User: The target is a helix-turn-helix domain-containing protein from Alphaproteobacteria.

Target sequence: MIEEIRIAGSRSPTRIDQMVGEKIRELRTAQNFTLSELGQELGISHQQLQKYETGTNRLSAGMLASVARVLRVPISELFQDAEAGTPDKRDPVTEARARCHTLVDRTNSVGKLETMAKVLRALSTD

Starting nanobody, numbered sequentially: EVQLVESGGGVVQPGGSLRLSCVASRITVSNVAIAWYRQTPGNQRDWLATINHKGKTYYADSVKGRFTVSRDNAKNTVYLQMNSLRPEDTALYYCRDLDYDYWGQGTLVTVSS

Modelled complex:
Amino acid sequence: MIEEIRIAGSRSPTRIDQMVGEKIRELRTAQNFTLSELGQELGISHQQLQKYETGTNRLSAGMLASVARVLRVPISELFQDAEAGTPDKRDPVTEARARCHTLVDRTNSVGKLETMAKVLRALSTD
Amino acid sequence: EVQLVESGGGVVQPGGSLRLSCVASRITVSNVAIAWYRQTPGNQRDWLATINHKGKTYYADSVKGRFTVSRDNAKNTVYLQMNSLRPEDTALYYCRDLDYDYWGQGTLVTVSS
Repeated sequence: MIEEIRIAGSRSPTRIDQMVGEKIRELRTAQNFTLSELGQELGISHQQLQKYETGTNRLSAGMLASVARVLRVPISELFQDAEAGTPDKRDPVTEARARCHTLVDRTNSVGKLETMAKVLRALSTD
Repeated sequence: EVQLVESGGGVVQPGGSLRLSCVASRITVSNVAIAWYRQTPGNQRDWLATINHKGKTYYADSVKGRFTVSRDNAKNTVYLQMNSLRPEDTALYYCRDLDYDYWGQGTLVTVSS
């Protein structure tokens, strides 16, 4: 009996793939596309698109680019959390980061901003 | 087979209110996106509002602030609450399932004096 050689690399979708699929579904329905209509624009069947949206199948980078183009959004929006990054409670790191951004944003002097960059660079090194 | 049945249409005076219902069978309204459309004779169907599977709502600019889409999962029903109705809102109103592309048969709304 000859066993078939199976190619590794067929993986179950990750949590990010599921989040991207959910974002695509939200954008599709917000723009009033049916699965068949968006599938036609992408050159795929509505069944294949549904598998992408549910996170059953992983989208290739090329398909992600096509989705972003058809839905007229920046490709980075497809990776935005679907707003899932909002914590239920205060996260100390997130709060501290926001305080740092506020300090930089309130600074209107190029010289001070350059000094801030030097300090931040020094802190970020070992 | 999937069926969507609209009801609640009728005749109402300008400024009045009406609530349309879209009752679904053989699909669960909380698992799909349901949209409302309207059509006047000789024209394409115009999109009005959508409620998605998570309950998020979207509205066309022409009806924003006057129309509200909502869902009752226990009754498997999507509603369109129409307030401050105008004569130009006179149309045949449809619900549509955006995932599987089923349409209802429509319910007529007439806004006249």

Reply: Every structure and binding outcome here is computed by a predictive model rather than measured.

User: Binder Tyr58 in CDR2 rests on target Ala30, while Leu98 in CDR3 touches target Thr29 and makes backbone hydrogen bonds to Arg28 and Leu35. Can p.Tyr58Phe + p.Leu98Arg be regarded as beneficial?

Reply: No, it is predicted to be highly detrimental. No reliable pose emerges, perhaps because the new arginine is repelled by target Arg28. The starting design remains the template, which changes only when a round improves on it.

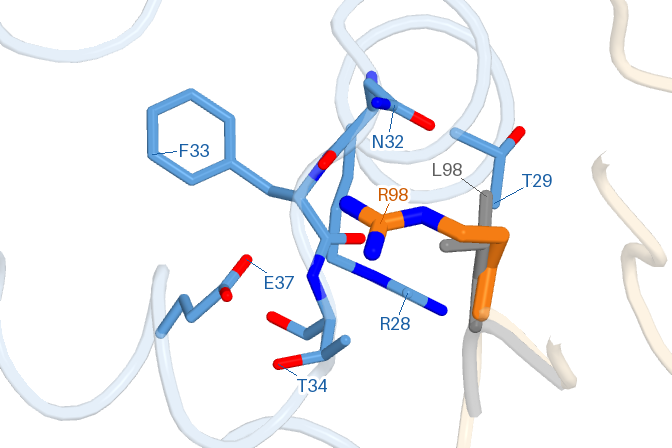
p.Leu98Arg overlaid on the template's pose near target Arg28 and Thr29, with the old side chain gray, the new one orange and the target blue. The close-ups each come from a single predicted structure, whose polar contacts are dashed; the text counts only contacts that most of the models share.

User: In CDR3, Asp99 forms salt bridges with target Arg25 and Arg28, and Asp101 touches target Thr34. What happens with p.Asp99Met + p.Asp101Ser?

Reply: Predicted binding gets much weaker. Ser101 still touches Thr34, but Met99 trades both salt bridges for contact with target Leu35, probably a poor exchange. Binder Tyr100 also loses its hydrogen bond to target Gln50.

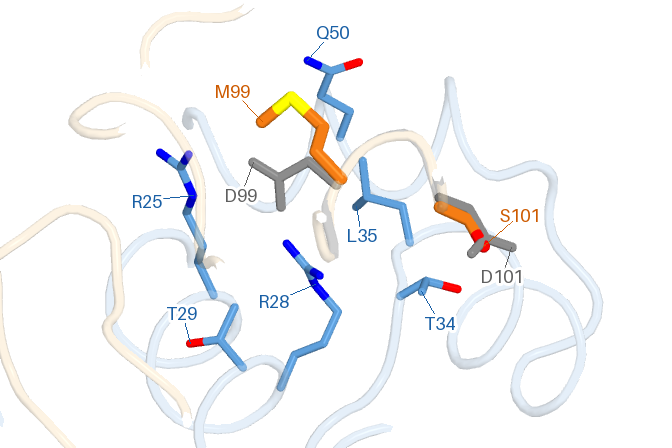
p.Asp99Met + p.Asp101Ser with target Arg25, Arg28, Thr34 and Leu35.

User: Tyr58 meets target Ala30, and CDR3's Arg96 pairs with target Glu37. Does p.Tyr58Phe + p.Arg96Ser improve binding, or is it a liability?

Reply: It's a predicted liability. Phe58 keeps its contact, but Ser96 holds nothing steadily. The lost salt bridge may contribute, though neither replacement is tested alone.

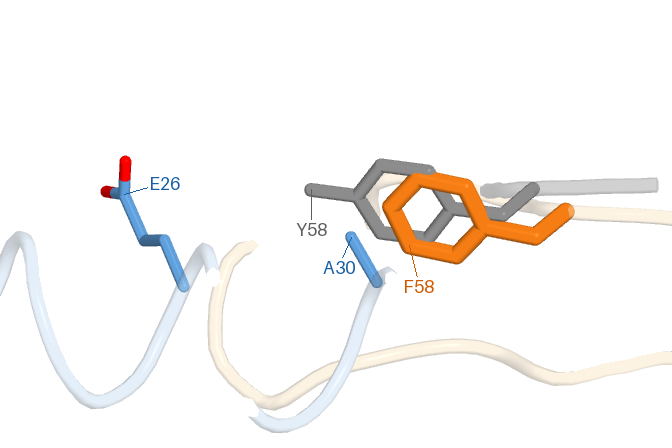
p.Tyr58Phe beside target Glu26 and Ala30.

User: Asn31 in CDR1 has a backbone hydrogen bond to target Arg25, one of Asp99's partners. Is p.Asn31Val + p.Asp99Val beneficial?

Reply: No, it is very detrimental in the model. The complex has no dependable pose, plausibly because valine cannot balance the target's two arginines.

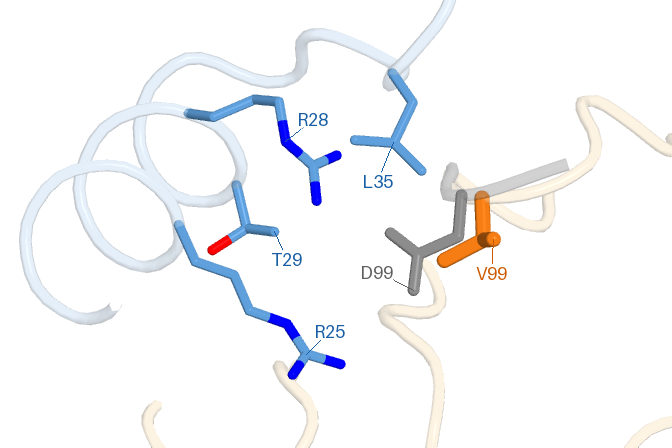
p.Asp99Val near target Arg25 and Arg28.

User: In CDR2, His53 hydrogen-bonds to target Glu22 and touches Arg25, while Tyr58 sits on target Ala30. What if we go with p.His53Trp + p.Tyr58Ile?

Reply: Predicted binding improves, and this becomes the template. Trp53 lies across target Arg25, Glu26 and Thr29, and Ile58 keeps the Ala30 contact. The larger ring probably covers more of the helix, although the two replacements share the credit.

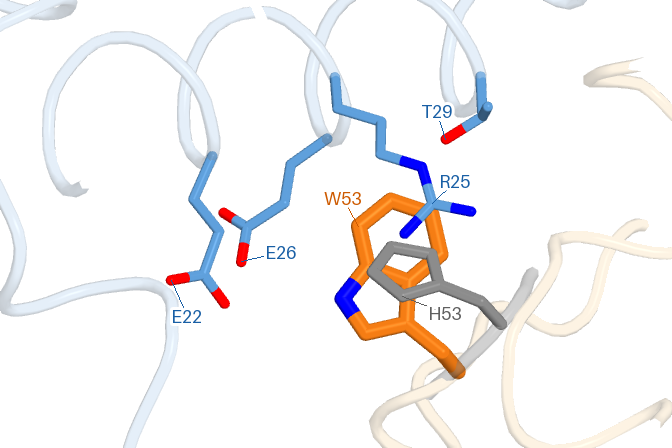
p.His53Trp with target Glu22, Arg25, Glu26 and Thr29.

User: Trp53 now covers that helix, and Leu98 contacts target Arg28, Thr29 and Asn32. Does p.Trp53Ser + p.Leu98Asn help or hurt?

Reply: It's predicted to hurt badly. No convincing pose forms, possibly because both polar replacements remove nonpolar packing surface.

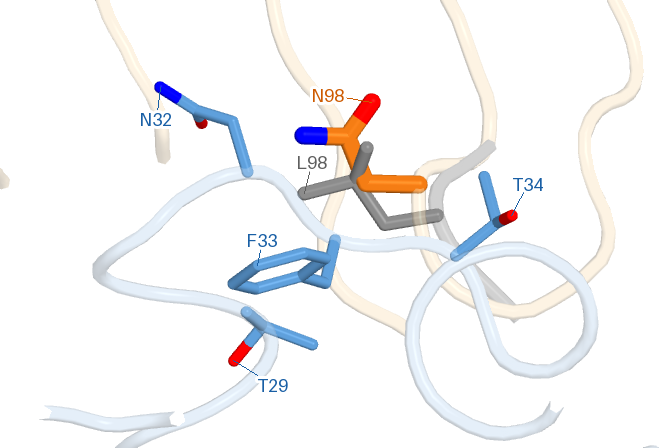
p.Leu98Asn overlaid on the template's pose near target Thr29 and Asn32.

User: Leu98 has those same contacts, and Asp101 touches target Thr34. Can p.Leu98Val + p.Asp101Thr be regarded as beneficial?

Reply: Yes, it is predicted to be beneficial and becomes the template. Val98 keeps target Thr29 and Asn32, and Thr101 keeps Thr34. Binder Trp53 gains a hydrogen bond to target Glu22, Lys54 gains contact with Glu26, and Tyr100 with Leu35. Several contacts go, including the Arg96 salt bridge, which is apparently dispensable here. The compact valine may let the loop settle better.

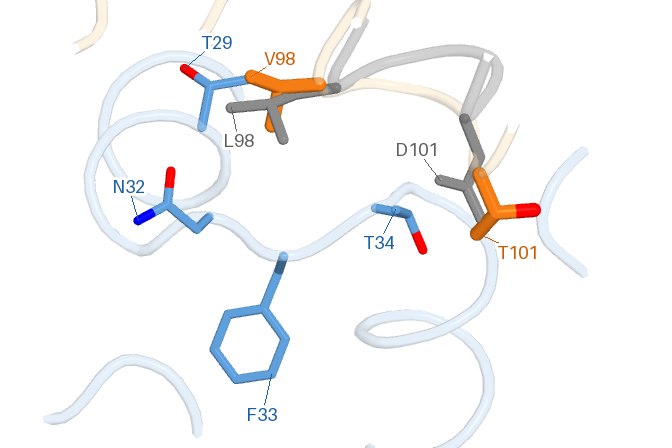
p.Leu98Val + p.Asp101Thr with target Thr29, Asn32 and Thr34.

User: Trp53 engages target Glu22, Arg25 and Glu26, while Asp99 holds target Arg25, Arg28 and Leu35. What happens with p.Trp53Phe + p.Asp99Glu?

Reply: Modelled binding gets far weaker. Phe53 touches the same residues but cannot hydrogen-bond to Glu22. Glu99 keeps both salt bridges, yet binder Thr101 leaves target Thr34, so the extra length may displace the loop.

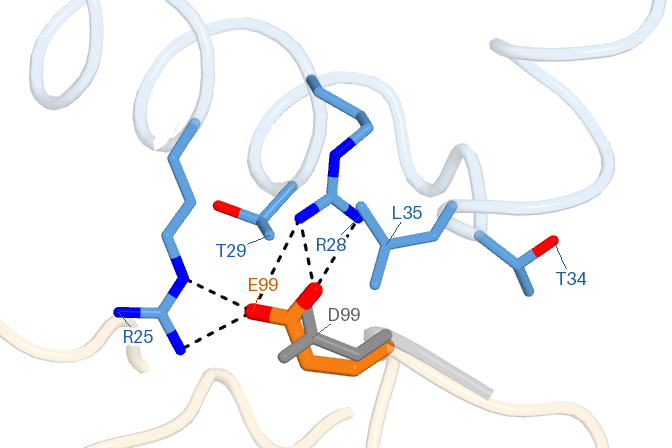
p.Asp99Glu with target Arg25, Arg28 and Leu35.

User: Trp53 spans target Glu22 to Glu26, and Val98 touches target Thr29 and Asn32. Is p.Trp53Thr + p.Val98Leu an improvement or a liability?

Reply: It's a major predicted liability. Thr53 only grazes target Arg25, probably being too small. Leu98 regains backbone bonds to target Arg28 and Leu35, but binder Asp99 loses its backbone bond to Leu35 and Tyr100 its contact there.

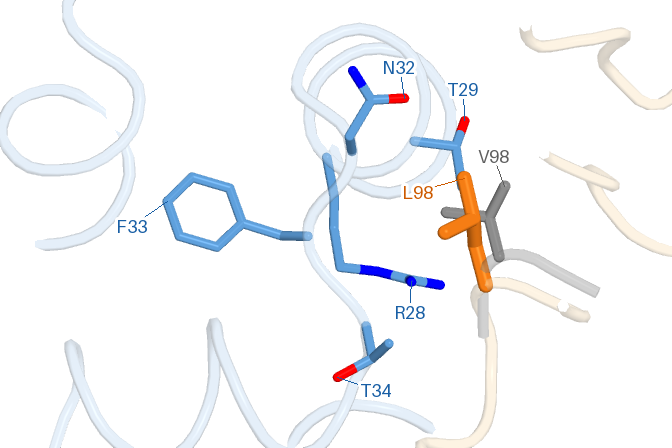
p.Val98Leu with target Arg28, Thr29 and Asn32.

User: Asn31 bonds to target Arg25 through the backbone, and Ile58 rests on target Ala30. Is p.Asn31Asp + p.Ile58Glu beneficial?

Reply: No, it is computed to be detrimental. Asp31 preserves the bond, but Glu58 finds no stable partner. A charged group probably suits alanine's methyl poorly.

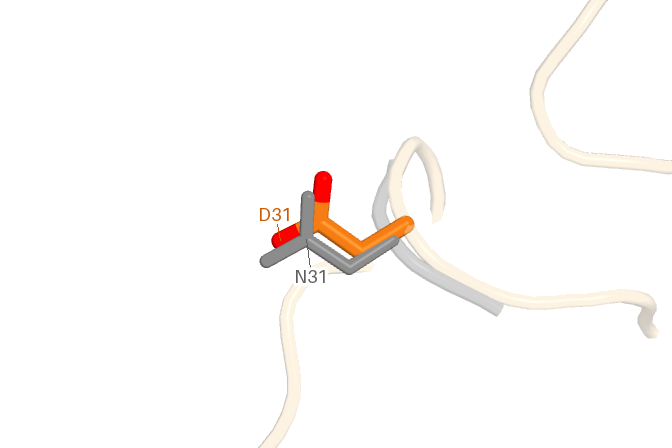
p.Asn31Asp, with no target residue close enough to be drawn.

User: With Asn31 bonded to target Arg25 and Val98 against target Thr29 and Asn32, what does p.Asn31Tyr + p.Val98Leu do?

Reply: Predicted binding gets weaker. Tyr31 keeps the backbone bond. Binder Asp99 and Tyr100 again lose ties to target Leu35, which suggests that leucine at 98 shifts its neighbours.

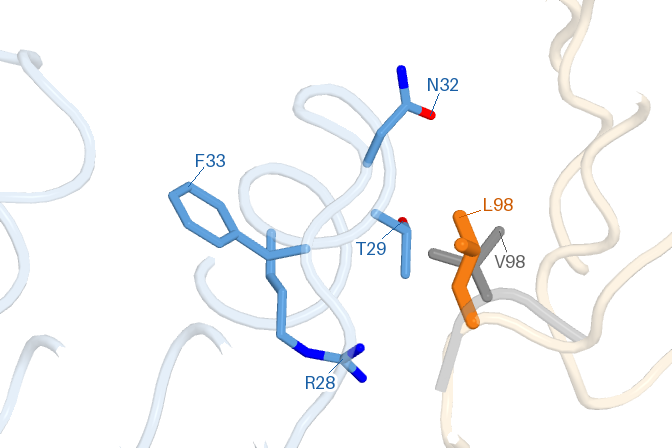
p.Val98Leu beside target Arg28, Thr29 and Asn32.

User: Trp53 lies on the target helix, and Val98 on target Thr29 and Asn32. Does p.Trp53Asn + p.Val98Leu help or hurt?

Reply: It's expected to hurt severely. No trustworthy pose appears, and asparagine likely offers too little surface to stand in for tryptophan.

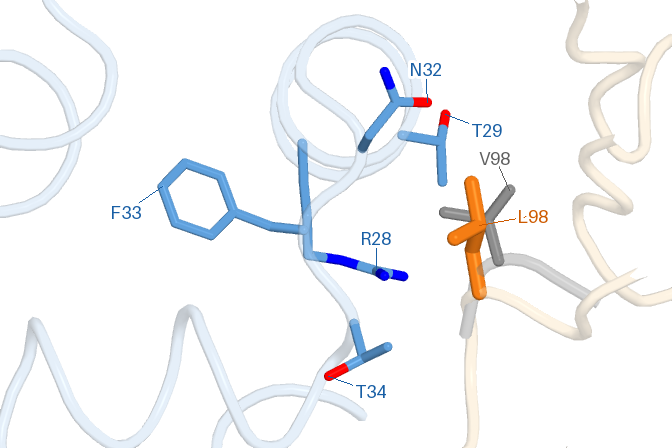
p.Val98Leu near target Thr29, Asn32 and Thr34.

User: Ala33 in CDR1 touches target Thr29, and Arg96 now only brushes target Asn32 and Thr34. Can p.Ala33Leu + p.Arg96Gln be regarded as beneficial?

Reply: No, it is predicted to be strongly detrimental. The model cannot place the binder reliably, perhaps because leucine crowds Thr29.

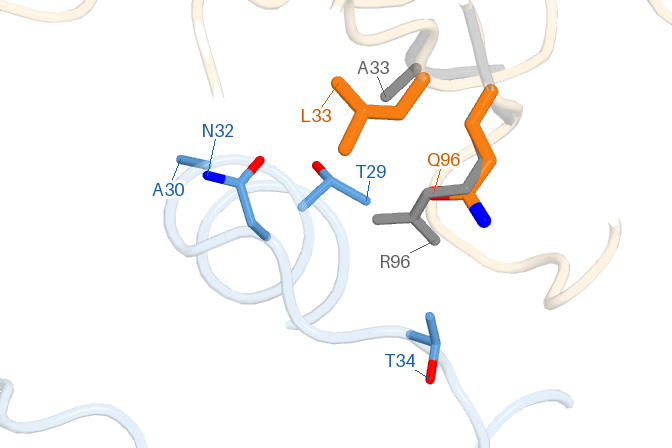
p.Ala33Leu + p.Arg96Gln overlaid on the template's pose near target Thr29, Asn32 and Thr34.

User: Ala33 and Val98 both touch target Thr29. What happens with p.Ala33Tyr + p.Val98Thr?

Reply: Predicted binding gets much weaker, with no settled pose. Position 33 may again lack room, though threonine also brings a hydroxyl to a nonpolar contact.

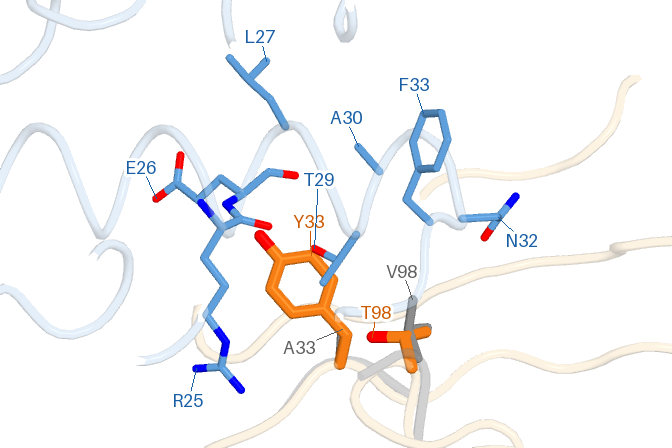
p.Ala33Tyr + p.Val98Thr overlaid on the template's pose near target Thr29 and Asn32.

User: Val32 in CDR1 hardly reaches target Arg25, while Asp99 pairs with target Arg25 and Arg28. Is p.Val32Ile + p.Asp99Glu an improvement or a liability?

Reply: It's a large predicted liability. Ile32 remains peripheral, and Glu99 retains the salt bridges but lacks the backbone bond to target Leu35. Charge alone seems insufficient, although the contacts explain little of so large a drop.

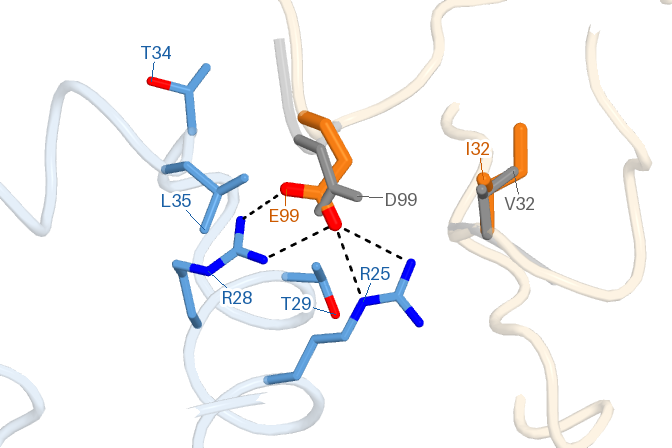
p.Val32Ile + p.Asp99Glu with target Arg25, Arg28 and Leu35.

User: Trp53 bonds to target Glu22, and Asp99 to the target's arginine pair. Is p.Trp53Phe + p.Asp99Tyr beneficial?

Reply: No, it is highly detrimental in the prediction. The pose is unresolved, plausibly because both the hydrogen-bond donor and the negative charge are gone.

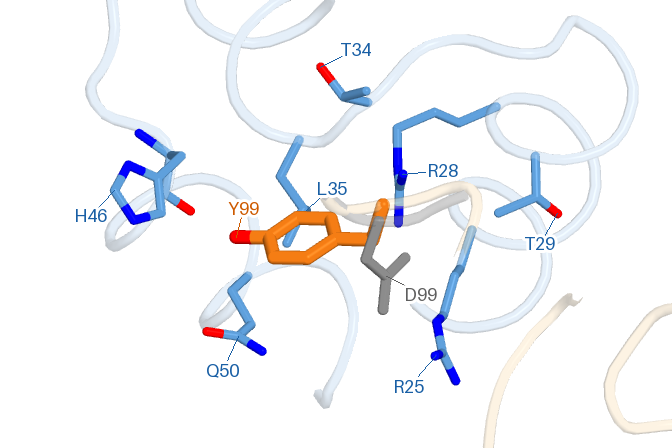
p.Asp99Tyr overlaid on the template's pose near target Arg25, Arg28 and Leu35.

User: Beside Asp99 and its salt bridges, Tyr100 touches target Leu35 and hydrogen-bonds to Gln50. What if we go with p.Asp99Val + p.Tyr100Arg?

Reply: Computed binding gets far weaker, and no credible pose results. Removing an acid and adding a base near the target's arginines probably turns attraction into repulsion.

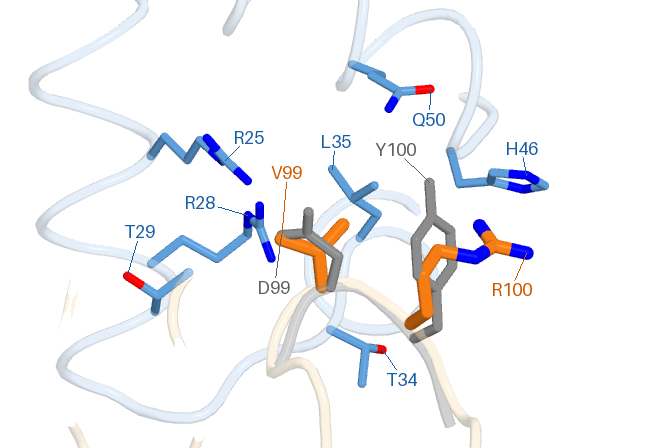
p.Asp99Val + p.Tyr100Arg overlaid on the template's pose near target Arg25, Arg28 and Gln50.

User: Trp53 contacts target Glu22, Arg25 and Glu26, and Val98 contacts target Thr29 and Asn32. Does p.Trp53His + p.Val98Leu, restoring two starting residues, help or hurt?

Reply: It's predicted to hurt considerably. His53 bonds to Glu22 but misses Glu26, and binder Asp99 and Tyr100 again lose ties to target Leu35. The hydrogen bond apparently cannot make up for those losses.

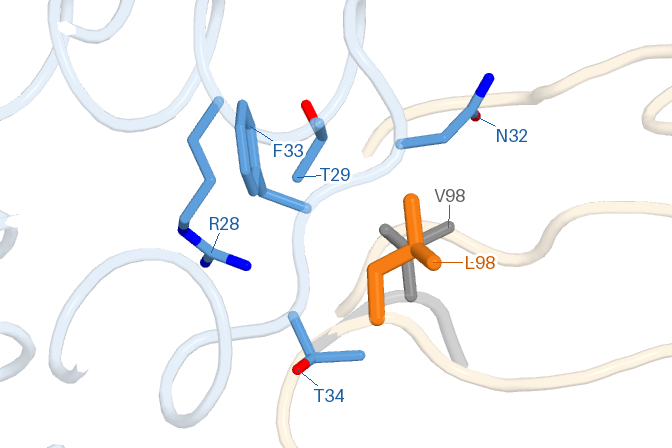
p.Val98Leu with target Arg28, Thr29 and Thr34.

User: Ile58 meets target Ala30, and Asp99 holds target Arg25, Arg28 and Leu35. Can p.Ile58Trp + p.Asp99Leu be regarded as beneficial?

Reply: No, it is predicted to be very detrimental. There is no reliable pose, likely reflecting the lost aspartate, though the bulk at 58 may contribute.

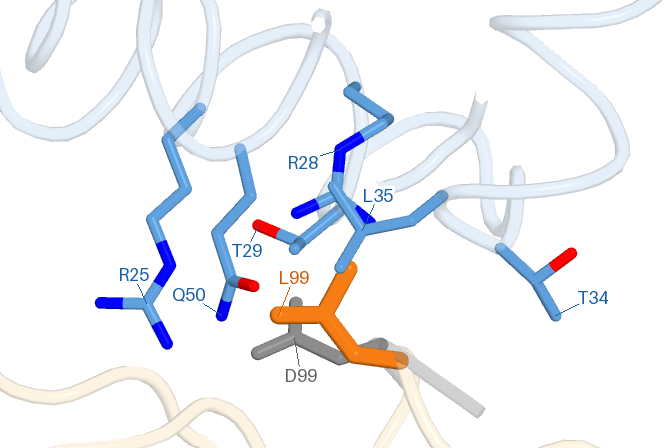
p.Asp99Leu overlaid on the template's pose near target Arg25, Arg28 and Leu35.

User: Which design is best overall?

Reply: The template from round seven, carrying p.His53Trp + p.Tyr58Ile + p.Leu98Val + p.Asp101Thr. It is predicted to bind far better than the start, with a confidently modelled interface.

Its sequence is: EVQLVESGGGVVQPGGSLRLSCVASRITVSNVAIAWYRQTPGNQRDWLATINWKGKTIYADSVKGRFTVSRDNAKNTVYLQMNSLRPEDTALYYCRDVDYTYWGQGTLVTVSS

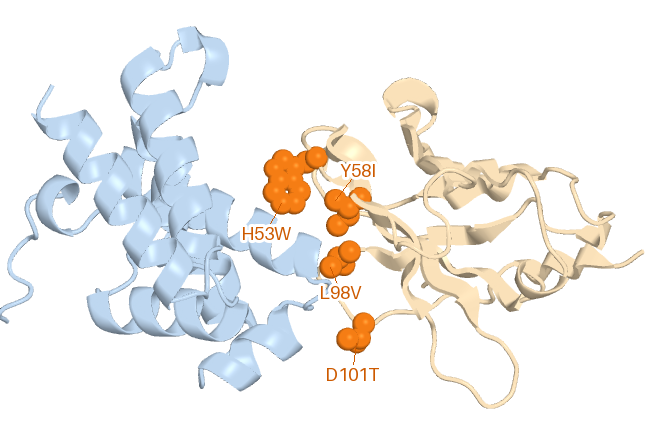
The whole final complex, with the target pale blue, the binder pale orange and side chains that differ from the start as orange spheres.

User: What does this target want from a binder?

Reply: The predictions favor aspartate at binder position 99, facing target Arg25 and Arg28, and tryptophan at 53, lying along the helix and bonding to Glu22. Compact nonpolar residues suit the surface around target Thr29 and Ala30: Ala33, Ile58 and Val98. The best design also keeps Lys54 by target Glu22 and Glu26, framework Trp47 on Asn32, Tyr100 on Leu35 and Gln50, and Thr101 on Thr34.

They disfavor replacing Asp99, even with glutamate, shrinking Trp53, enlarging Ala33, placing an acid at 58, or putting arginine at 98 or 100. Every round pairs two replacements, so these preferences are inferred, and the recurring patterns at 53 and 99 are the best supported.